Researcher: A tyrosine on one of the target's helices sits in the middle of this site, with several antibody side chains gathered around it. The target is the lineage-specific thermal regulator protein from Euryarchaeota, and the binder is an antibody Fv, numbered sequentially along each chain.

Target sequence: MPLERLKKKLTTEVLWIYILSLLSRKSMYAYEVKAEIEKNFSFAPARITSYIVLYNLEKGGYVTSEWEDSENGRPNRKYYIITDSGKKLLKEGKSFINLVVSKIG

Starting design: VH: QVQLVQSGAEVKKPGASVKVSCKASGYTFTDFPINWMRQAPGQGLEWMGWIMPAIRYTKYADKFQGRVTFTLDTSISTAYMELSRLRSDDTAVYYCARDGPSNFGLAYWGQGTLVTVSS VL: DVVMTQSPLSLPVTLGQPASISCRSSQSVLDAAGNSQLHWYLQKPGQSPQLLIYKASKRASGVPDRFSGSGSGTDFTLKISRVEAEDVGVYYCMQSLHEPNTFGQGTKLEIK

Modelled complex:
């Protein structure tokens, strides 16, 4: 069905823009991303996809990771932060989406 | 502190399989991939692939595809590398390693596991 | 696969003298943030490799300041300002931008 295909292409298939949007607001652990996508954008990505997208975003320099001490004395946990290049990519992605919508009418 | 401790040396016959363990400590095991490398005697380093523990996703270098398998036991923070159908040219020291906290430089290495394949 | 080419492959050096090792990648390893994903390792005799330099120029924790890295994109240099006896071993460059990760052939540094 055409509309269902469009929704998939604009959500799960381009998950990176939603992850960058979330990270522009606050840093996150990888395990939080699936739930935050569901909460903020009303679609459910696969957990595997969220981890792989975060990995690739970091390899490309669009996010970085840091460590923060656990409150209960456990080893530090890795969390993700958007970089300046990630913010630029997010802005460019949003601008492209707006252009497409304006061209369609 | 981050540590990677590997299993001991192994001697195998051609055609056998070997399974090397890599026990991680000092960090949340599921936060980082475990990379595997090997080094034949007198030779350079060769990347074999990685496994992402949180999702058990594996990536193998093409050369090893079909002969190597990466697995995990997350309850004991341990990664495994199994290499099958061993040949004499698989004699090497095998290493596990993890990335640095905010970079992809392999900052933490296991001590290495010598695997000797001889008839 | 990205090919990493080191030169020289053998480097005899007099104690206290400088040393320089070159690494060239077949493709750019520059990421979107402007960092080169190029790392240097030293493998001392009988030991595991140890990270010296990450992202072309950043010293890993505990690495003496006589080690420095430079370069961007495809051409990289590791310099040792004054070689000490403990610097003996094989030096490798490795790129981590393009999978599979790939290593240079190694440069064996020896005291002559």
């Amino acid at each position: 069905m055409p509309l269902e295909r469009l929704k998939k292409k604009l959500t799960t298939e381009v998950l990176w823009i939603y992850i960058l949007s979330l990270l522009s607001r606050k840093s996150m652990y990888a395990y939080e991303v699936k739930a935050e996508i569901e909460k903020n954008f009303s679609f459910a990505p696969a957990r595997i996809t969220s981890y792989i997208v975060l990995y690739n975003l970091e390899k490309g320099g669009y996010v970085t990771s840091e460590w923060e001490d656990s409150e209960n004395g456990r080893p530090n946990r890795k969390y993700y932060i958007i970089t300046d290049s990630g913010k630029k990519l997010l802005k460019e992605g949003k601008s492209f989406i707006n252009l497409v919508v304006s061209k369609i009418g | 502190q981050v540590q990677l401790v590997q299993s001991g040396a192994e001697v195998k016959k051609p055609g056998a399989s070997v399974k090397v363990s890599c026990k991680a400590s000092g960090y949340t095991f599921t936060d980082f991939p475990i990379n595997w490398m090997r080094q034949a005697p007198g030779q350079g380093l060769e990347w074999m692939g990685w496994i992402m523990p949180a999702i058990r996703y594996t990536k193998y270098a093409d050369k090893f595809q079909g002969r190597v398998t990466f697995t995990l036991d997350t309850s004991i923070s341990t990664a495994y590398m199994e290499l099958s159908r061993l040949r004499s040219d698989d004699t090497a020291v095998y290493y596990c390693a993890r990335d640095g906290p905010s970079n992809f430089g392999l900052a933490y290495w296991g001590q290495g596991t010598l695997v000797t394949v001889s008839s | 696969d990205v090919v990493m080419t080191q030169s020289p492959l053998s480097l005899p050096v007099t104690l206290g003298q400088p040393a320089s090792i070159s690494c060239r990648s077949s493709q750019s390893v520059l990421d979107a943030a402007g960092n080169s994903q190029l790392h240097w390792y030293l493998q001392k005799p009988g030991q595991s490799p140890q990270l010296l330099i990450y992202k072309a120029s950043k010293r890993a924790s505990g690495v003496p300041d006589r080690f420095s890295g430079s370069g961007s994109g495809t051409d990289f240099t590791l310099k040792i300002s004054r070689v000490e006896a403990e610097d003996v071993g094989v030096y490798y460059c490795m790129q981590s931008l393009h999978e599979p990760n790939t290593f240079g052939q190694g440069t064996k540094l020896e005291i002559k």

How do they meet?

Modeller: Every structure and outcome here is computed, and none is confirmed by experiment. That tyrosine, target Tyr55, meets heavy-chain Pro33, Trp50, Met52 and Phe104. Heavy-chain CDR-H2 covers target Ile48, Tyr51 and Ile52, while heavy-chain Phe32 and Pro101 lie against target Trp67 on a strand. The light chain meets the helix's end, around target Lys59 and Gly60. Each candidate comes from the best design so far, the parent.

Researcher: What happens with heavy-chain Gly26 to Ala, Asp31 to Pro and Phe104 to Leu, plus light-chain Leu97 to Ile?

Modeller: Predicted binding is greatly reduced, and the antibody cannot be placed reliably. Of the four original residues, only heavy-chain Phe104 has substantial contacts, against target Tyr55, Glu58 and Lys59. Losing its ring is a plausible cause, though no swap is isolated.

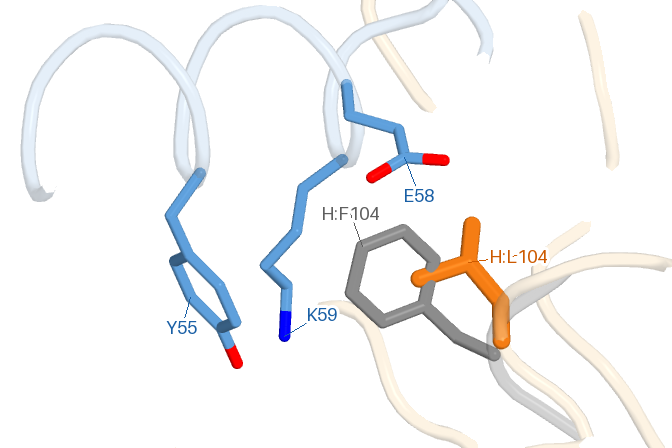
Heavy-chain Phe104 to Leu is overlaid on the parent's pose, with the old side chain gray, the new one orange, and target Tyr55, Glu58 and Lys59 blue. Dashes in these pictures mark polar contacts in a single prediction; the description keeps to bonds found in a majority of the models.

Researcher: And heavy-chain Ile55 to Leu with Tyr57 to His?

Modeller: Computed binding goes down. In the parent, heavy-chain Ile55 nestles among target Ile48, Tyr51 and Ile52, and heavy-chain Tyr57 also covers Ile52. Neither replacement holds a contact, and the antibody shifts, losing some packing on target Tyr55 and Trp67. The original pair probably helps seat it.

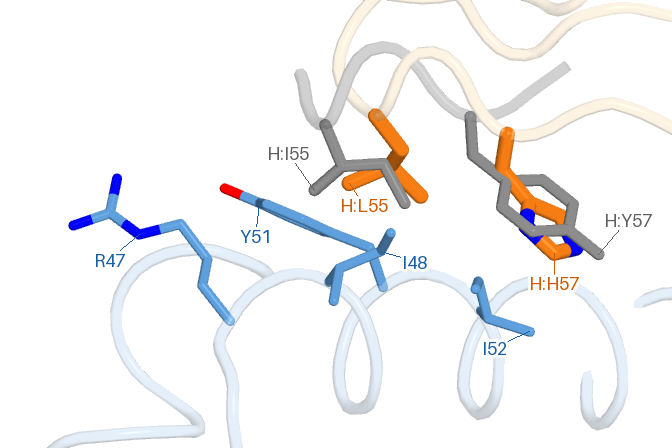
Heavy-chain Ile55 to Leu and Tyr57 to His appear beside target Arg47, Ile48, Tyr51 and Ile52.

Researcher: What about heavy-chain Ile55 to Ala, Pro101 to Tyr and Phe104 to Asn, with light-chain Asp31 to Ser?

Modeller: The modelled interaction gets much weaker, leaving no trustworthy arrangement to inspect. All four positions touch the target in the parent. Shrinking two hydrophobic side chains that cover the helix may be especially costly.

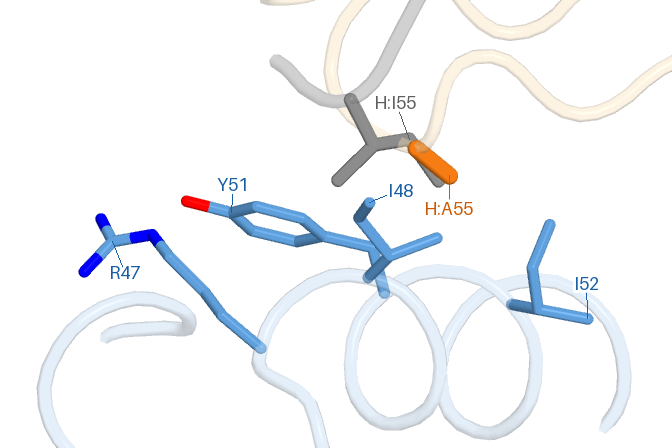
Heavy-chain Ile55 to Ala is shown with target Arg47, Ile48, Tyr51 and Ile52.

Researcher: Heavy-chain Pro101 to Arg, alone?

Modeller: Predicted binding is improved, and this candidate becomes the parent. Arginine keeps the packing on target Trp67 and adds a salt bridge to target Asp69, while heavy-chain Ser102 gains a hydrogen bond to target Ser65. Either the new side chain or the release of proline's backbone constraint could be responsible.

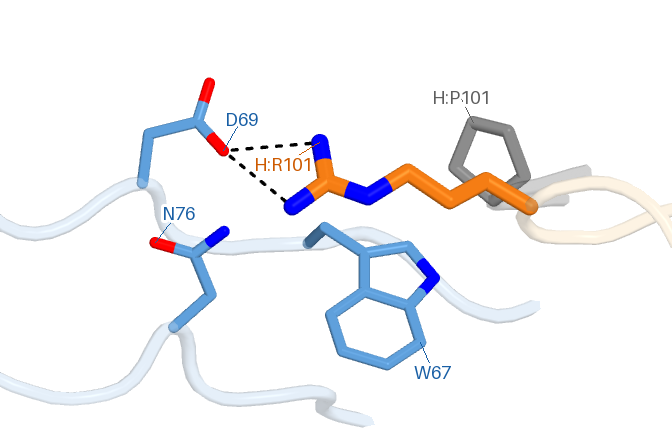
Heavy-chain Pro101 to Arg is shown with target Trp67, Asp69 and Asn76.

Researcher: How about heavy-chain Ala54 to Val, Asp99 to Glu and Asn103 to Gly, with light-chain His98 to Tyr?

Modeller: That set is predicted to diminish binding. Heavy-chain Val54 still meets target Tyr51 but lacks the backbone hydrogen bond to target Arg47, and heavy-chain Ser102 loses its bonds to target Ser65. New hydrogen bonds, including one from heavy-chain Glu99 to target Tyr55, apparently do not compensate.

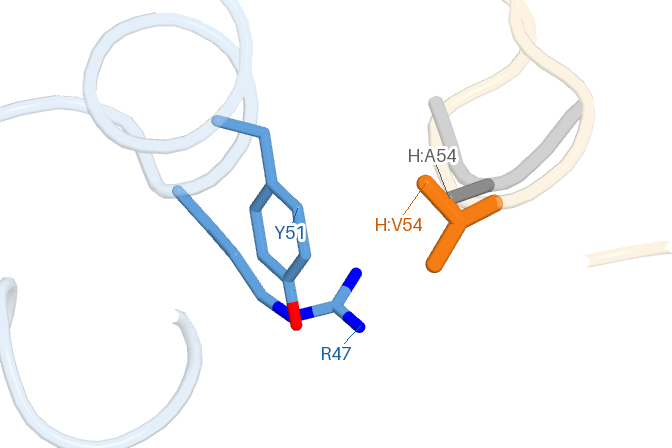
Heavy-chain Ala54 to Val appears beside target Arg47 and Tyr51.

Researcher: What does light-chain Leu97 to Tyr do?

Modeller: Predicted binding is essentially unchanged, so the parent stays. Leucine only grazes target Lys59, and tyrosine only grazes Lys59 and Gly60, suggesting a peripheral position. A new backbone hydrogen bond from light-chain Ser96 to target Lys59 brings no evident benefit.

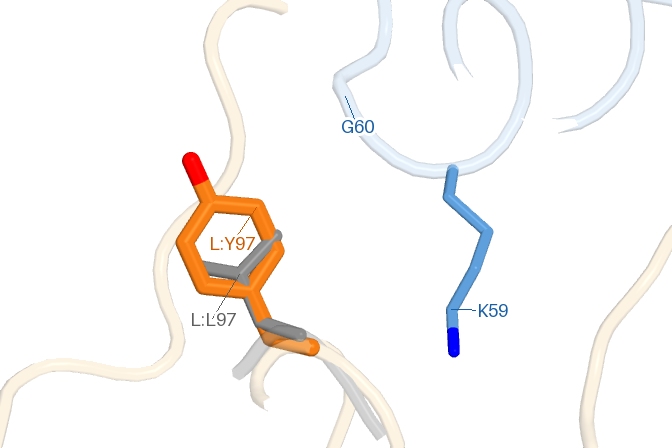
Light-chain Leu97 to Tyr is shown with target Lys59 and Gly60.

Researcher: And heavy-chain Ser102 to Thr with light-chain Leu97 to Asp?

Modeller: The modelled interaction gets weaker. Serine hydrogen-bonds to both the backbone and side chain of target Ser65, whereas threonine merely brushes Ser65 and Trp67. Its extra methyl may spoil the fit, although the aspartate, still scarcely touching target Lys59, could also contribute.

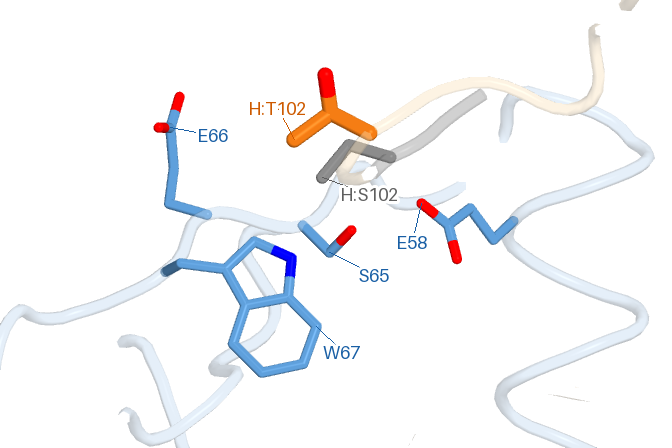
Heavy-chain Ser102 to Thr appears with target Glu58, Ser65, Glu66 and Trp67.

Researcher: What of heavy-chain Trp50 to Leu and Gly105 to Ala?

Modeller: Computed binding goes up, and both swaps carry forward. The contacts do not explain it: leucine gives up most of tryptophan's packing on target Tyr55, and heavy-chain position 105 has no lasting target contact either way. The effect may lie within the antibody.

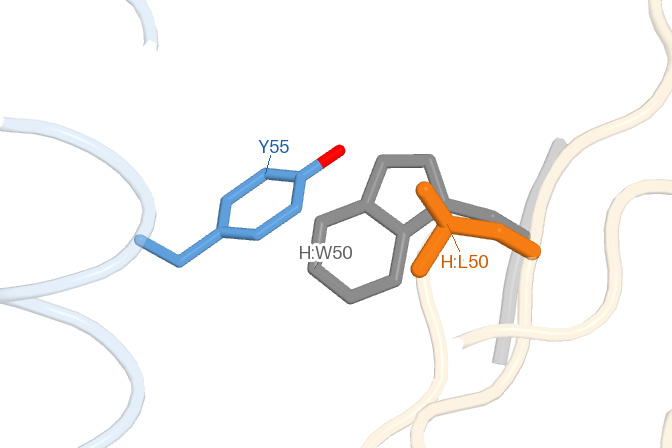
Heavy-chain Trp50 to Leu is shown beside target Tyr55.

Researcher: Heavy-chain Phe104 to Tyr with light-chain Asp31 to Asn?

Modeller: Predicted binding is reduced. Tyrosine keeps the ring's packing and adds a hydrogen bond to target Glu58. Asparagine bonds to the backbone of target Lys59 but stops packing against Gly61. The new bonds may not repay the cost of taking polar groups out of water.

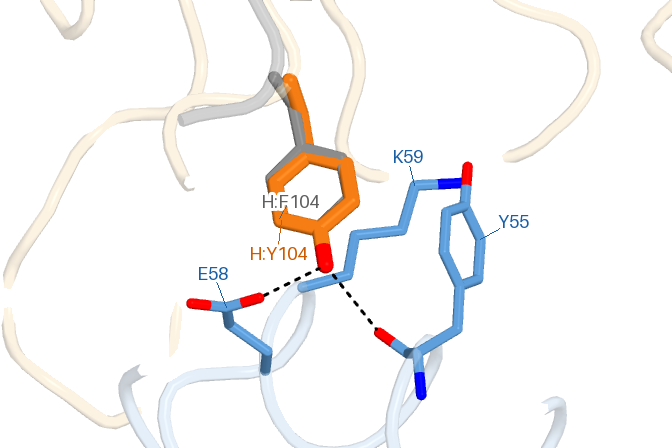
Heavy-chain Phe104 to Tyr appears with target Tyr55, Glu58 and Lys59.

Researcher: What about heavy-chain Pro53 to Val, Ala54 to Ile and Asp99 to Pro, plus light-chain Leu97 to Tyr?

Modeller: Together they are predicted to boost binding, and all four enter the parent. Heavy-chain Ala54 by now only skims target Arg47, whereas isoleucine rests on target Tyr51, and heavy-chain Met52 regains contact with that ring. Better hydrophobic coverage is a reasonable explanation. The other swaps make little or no contact, but could reshape the loops.

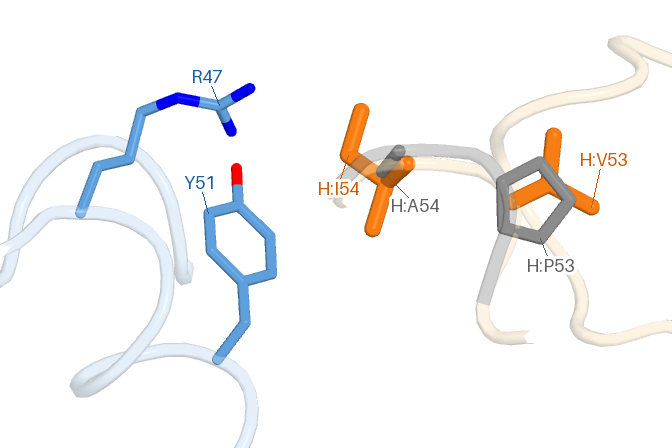
Heavy-chain Ala54 to Ile and Pro53 to Val are shown with target Arg47 and Tyr51.

Researcher: And heavy-chain Ile55 to Tyr with light-chain Ala33 to Arg?

Modeller: Computed binding goes down sharply. The new tyrosine trades target Ile52 for Arg47, and the new arginine extends past target Gly61 to Thr64 and Thr83. Heavy-chain Ser102 loses its bonds to target Ser65, so the added bulk may disturb the fit elsewhere.

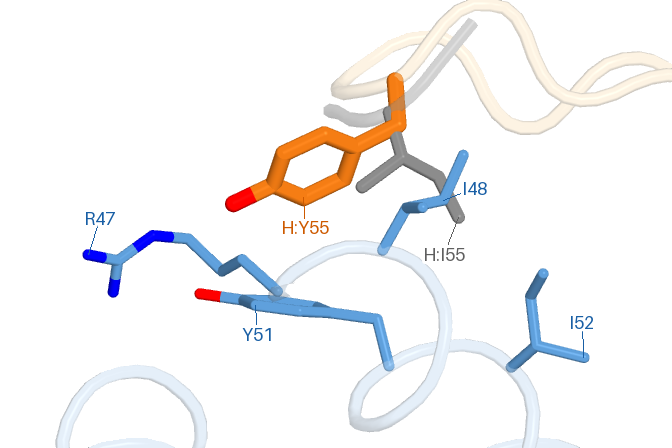
Heavy-chain Ile55 to Tyr appears beside target Arg47, Ile48, Tyr51 and Ile52.

Researcher: What does heavy-chain Arg101 to Glu do?

Modeller: Predicted binding holds about level, and the parent keeps arginine. Glutamate loses the salt bridge to target Asp69, and heavy-chain Ser102 loses a bond to target Ser65. However, glutamate still lies against target Trp67 and adds a backbone hydrogen bond to it. The salt bridge therefore looks dispensable, and the earlier gain may owe more to replacing proline.

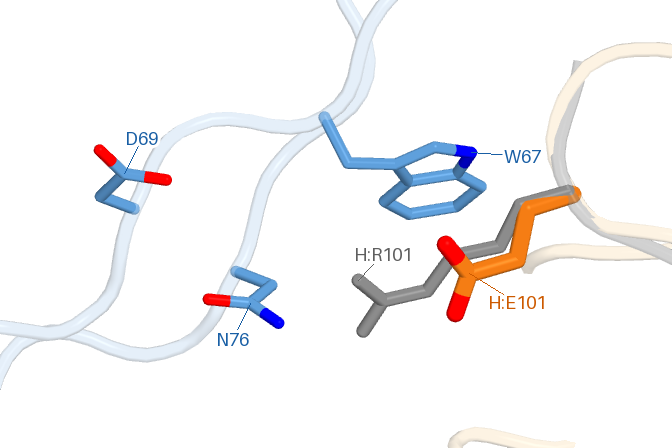
Heavy-chain Arg101 to Glu is shown with target Trp67, Asp69 and Asn76.

Researcher: How about heavy-chain Ile54 to Lys, Ile55 to Tyr and Ser102 to Gly, with light-chain Ala33 to Leu?

Modeller: The modelled interaction gets far weaker. Lysine loses the packing on target Tyr51, tyrosine loses target Ile52, and glycine makes no bonds to target Ser65. Leucine reaches target Thr64 and Thr83, but the losses on helix and strand seem to outweigh such additions.

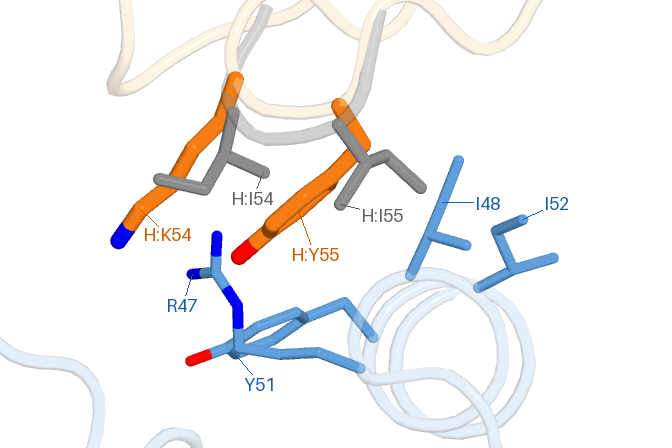
Heavy-chain Ile55 to Tyr and Ile54 to Lys appear with target Arg47, Ile48, Tyr51 and Ile52.

Researcher: Heavy-chain Asp31 to Thr with Arg101 to Asn?

Modeller: This pair is predicted to diminish binding. Both positions stay against target Trp67, while the salt bridge to target Asp69 and a bond to target Ser65 disappear. Glutamate tolerates those same losses, so the contacts leave the difference unexplained.

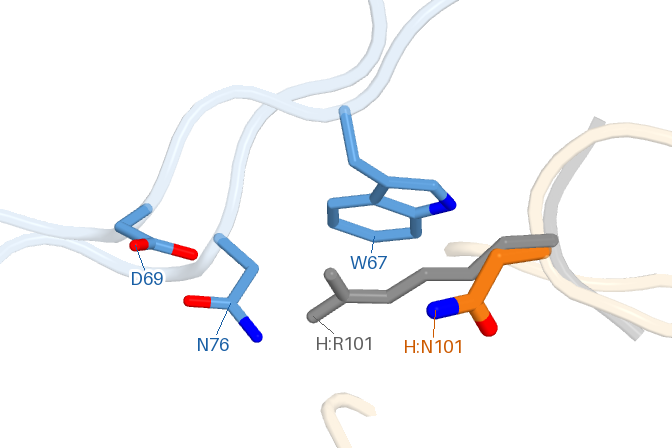
Heavy-chain Arg101 to Asn is shown beside target Trp67, Asp69 and Asn76.

Researcher: What happens with heavy-chain Phe104 to Trp and light-chain Ala32 to Leu?

Modeller: Predicted binding is greatly reduced. Both larger residues keep their partners, and leucine adds target Gly61 and Ser85. Elsewhere, heavy-chain Ile55 leaves target Ile52, heavy-chain Ser102 loses a bond to target Ser65, and light-chain Asp31 leaves target Gly60. The extra volume may push neighbouring loops out of place.

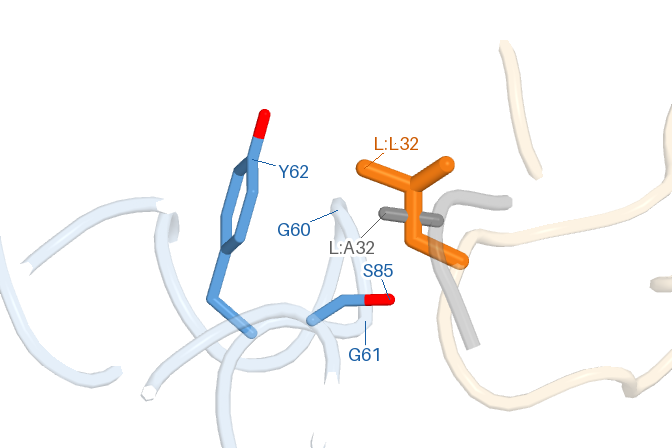
Light-chain Ala32 to Leu appears with target Gly60, Gly61, Tyr62 and Ser85.

Researcher: And heavy-chain Lys59 to Gln?

Modeller: Computed binding stays about the same, and the swap is not kept. Lysine lightly touches target Tyr55 and Asn56, and glutamine only Tyr55. Light-chain Glu99 loses its salt bridge to the target's own Lys59, suggesting that this bridge is not essential either.

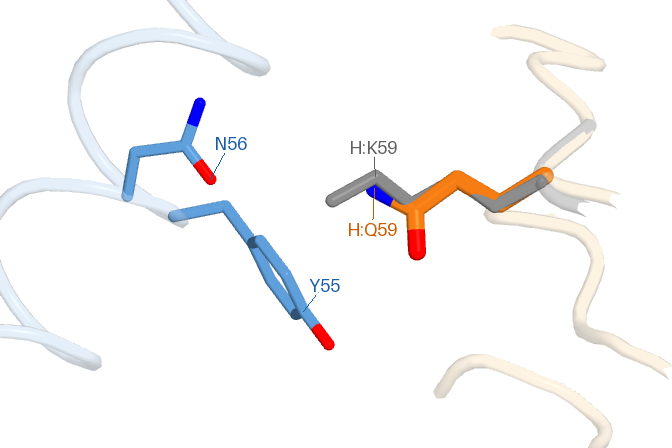
Heavy-chain Lys59 to Gln is shown with target Tyr55 and Asn56.

Researcher: What about heavy-chain Phe32 to Trp?

Modeller: The modelled interaction gets weaker. Either ring lies against target Trp67, but with tryptophan, heavy-chain Ser102 loses a bond to target Ser65. That loss is tolerated in another candidate, so an awkward fit of the larger ring may also matter.

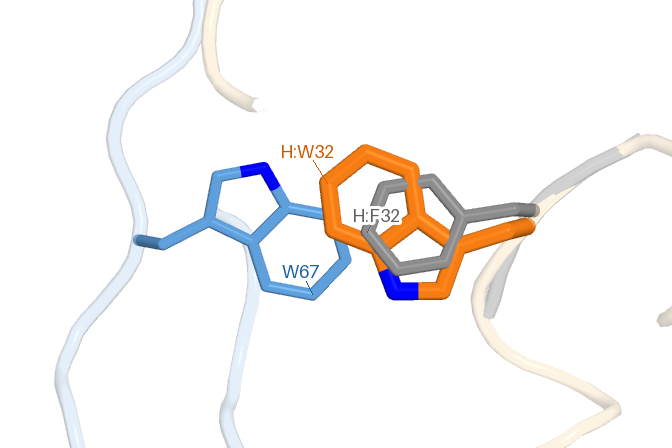
Heavy-chain Phe32 to Trp appears beside target Trp67.

Researcher: Which design comes out best overall?

Modeller: The one combining heavy-chain Trp50 to Leu, Pro53 to Val, Ala54 to Ile, Asp99 to Pro, Pro101 to Arg and Gly105 to Ala with light-chain Leu97 to Tyr. Its predicted binding is greatly improved over the start, and its interface is modelled with confidence.

Final design: VH: QVQLVQSGAEVKKPGASVKVSCKASGYTFTDFPINWMRQAPGQGLEWMGLIMVIIRYTKYADKFQGRVTFTLDTSISTAYMELSRLRSDDTAVYYCARPGRSNFALAYWGQGTLVTVSS VL: DVVMTQSPLSLPVTLGQPASISCRSSQSVLDAAGNSQLHWYLQKPGQSPQLLIYKASKRASGVPDRFSGSGSGTDFTLKISRVEAEDVGVYYCMQSYHEPNTFGQGTKLEIK

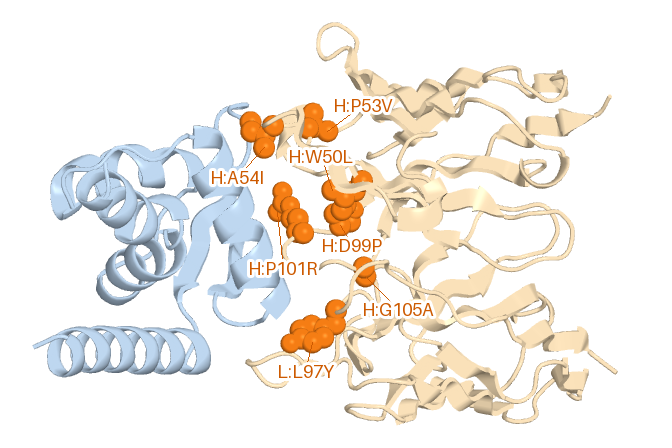
The whole final complex shows the target in pale blue and the binder in pale orange, with side chains that differ from the start as orange spheres.

Researcher: So what does this target want from a binder?

Modeller: Along the helix, the predictions favor closely fitting hydrophobic side chains. Heavy-chain Met52, Ile54, Ile55 and Tyr57 cover the patch formed by target Ile48, Tyr51 and Ile52, and heavy-chain Phe104 lies against target Tyr55, Glu58 and Lys59. Every candidate replacing heavy-chain Ile55 or Phe104 has lower predicted binding, though each carries other swaps too.

On the strand, they favor heavy-chain Phe32 against target Trp67 and a small hydroxyl side chain, heavy-chain Ser102, bonding to target Ser65. Heavy-chain position 101 suits a long, flexible residue beside Trp67, with arginine and glutamate about equal. At the helix's end, they favor keeping light-chain Asp31, Ala32 and Ala33 compact against target Gly60, Gly61 and Tyr62, again on evidence from combined swaps.

The predictions argue against stripping hydrophobic cover from the helix, enlarging rings that already fit, or adding peripheral contacts at the expense of the central ones.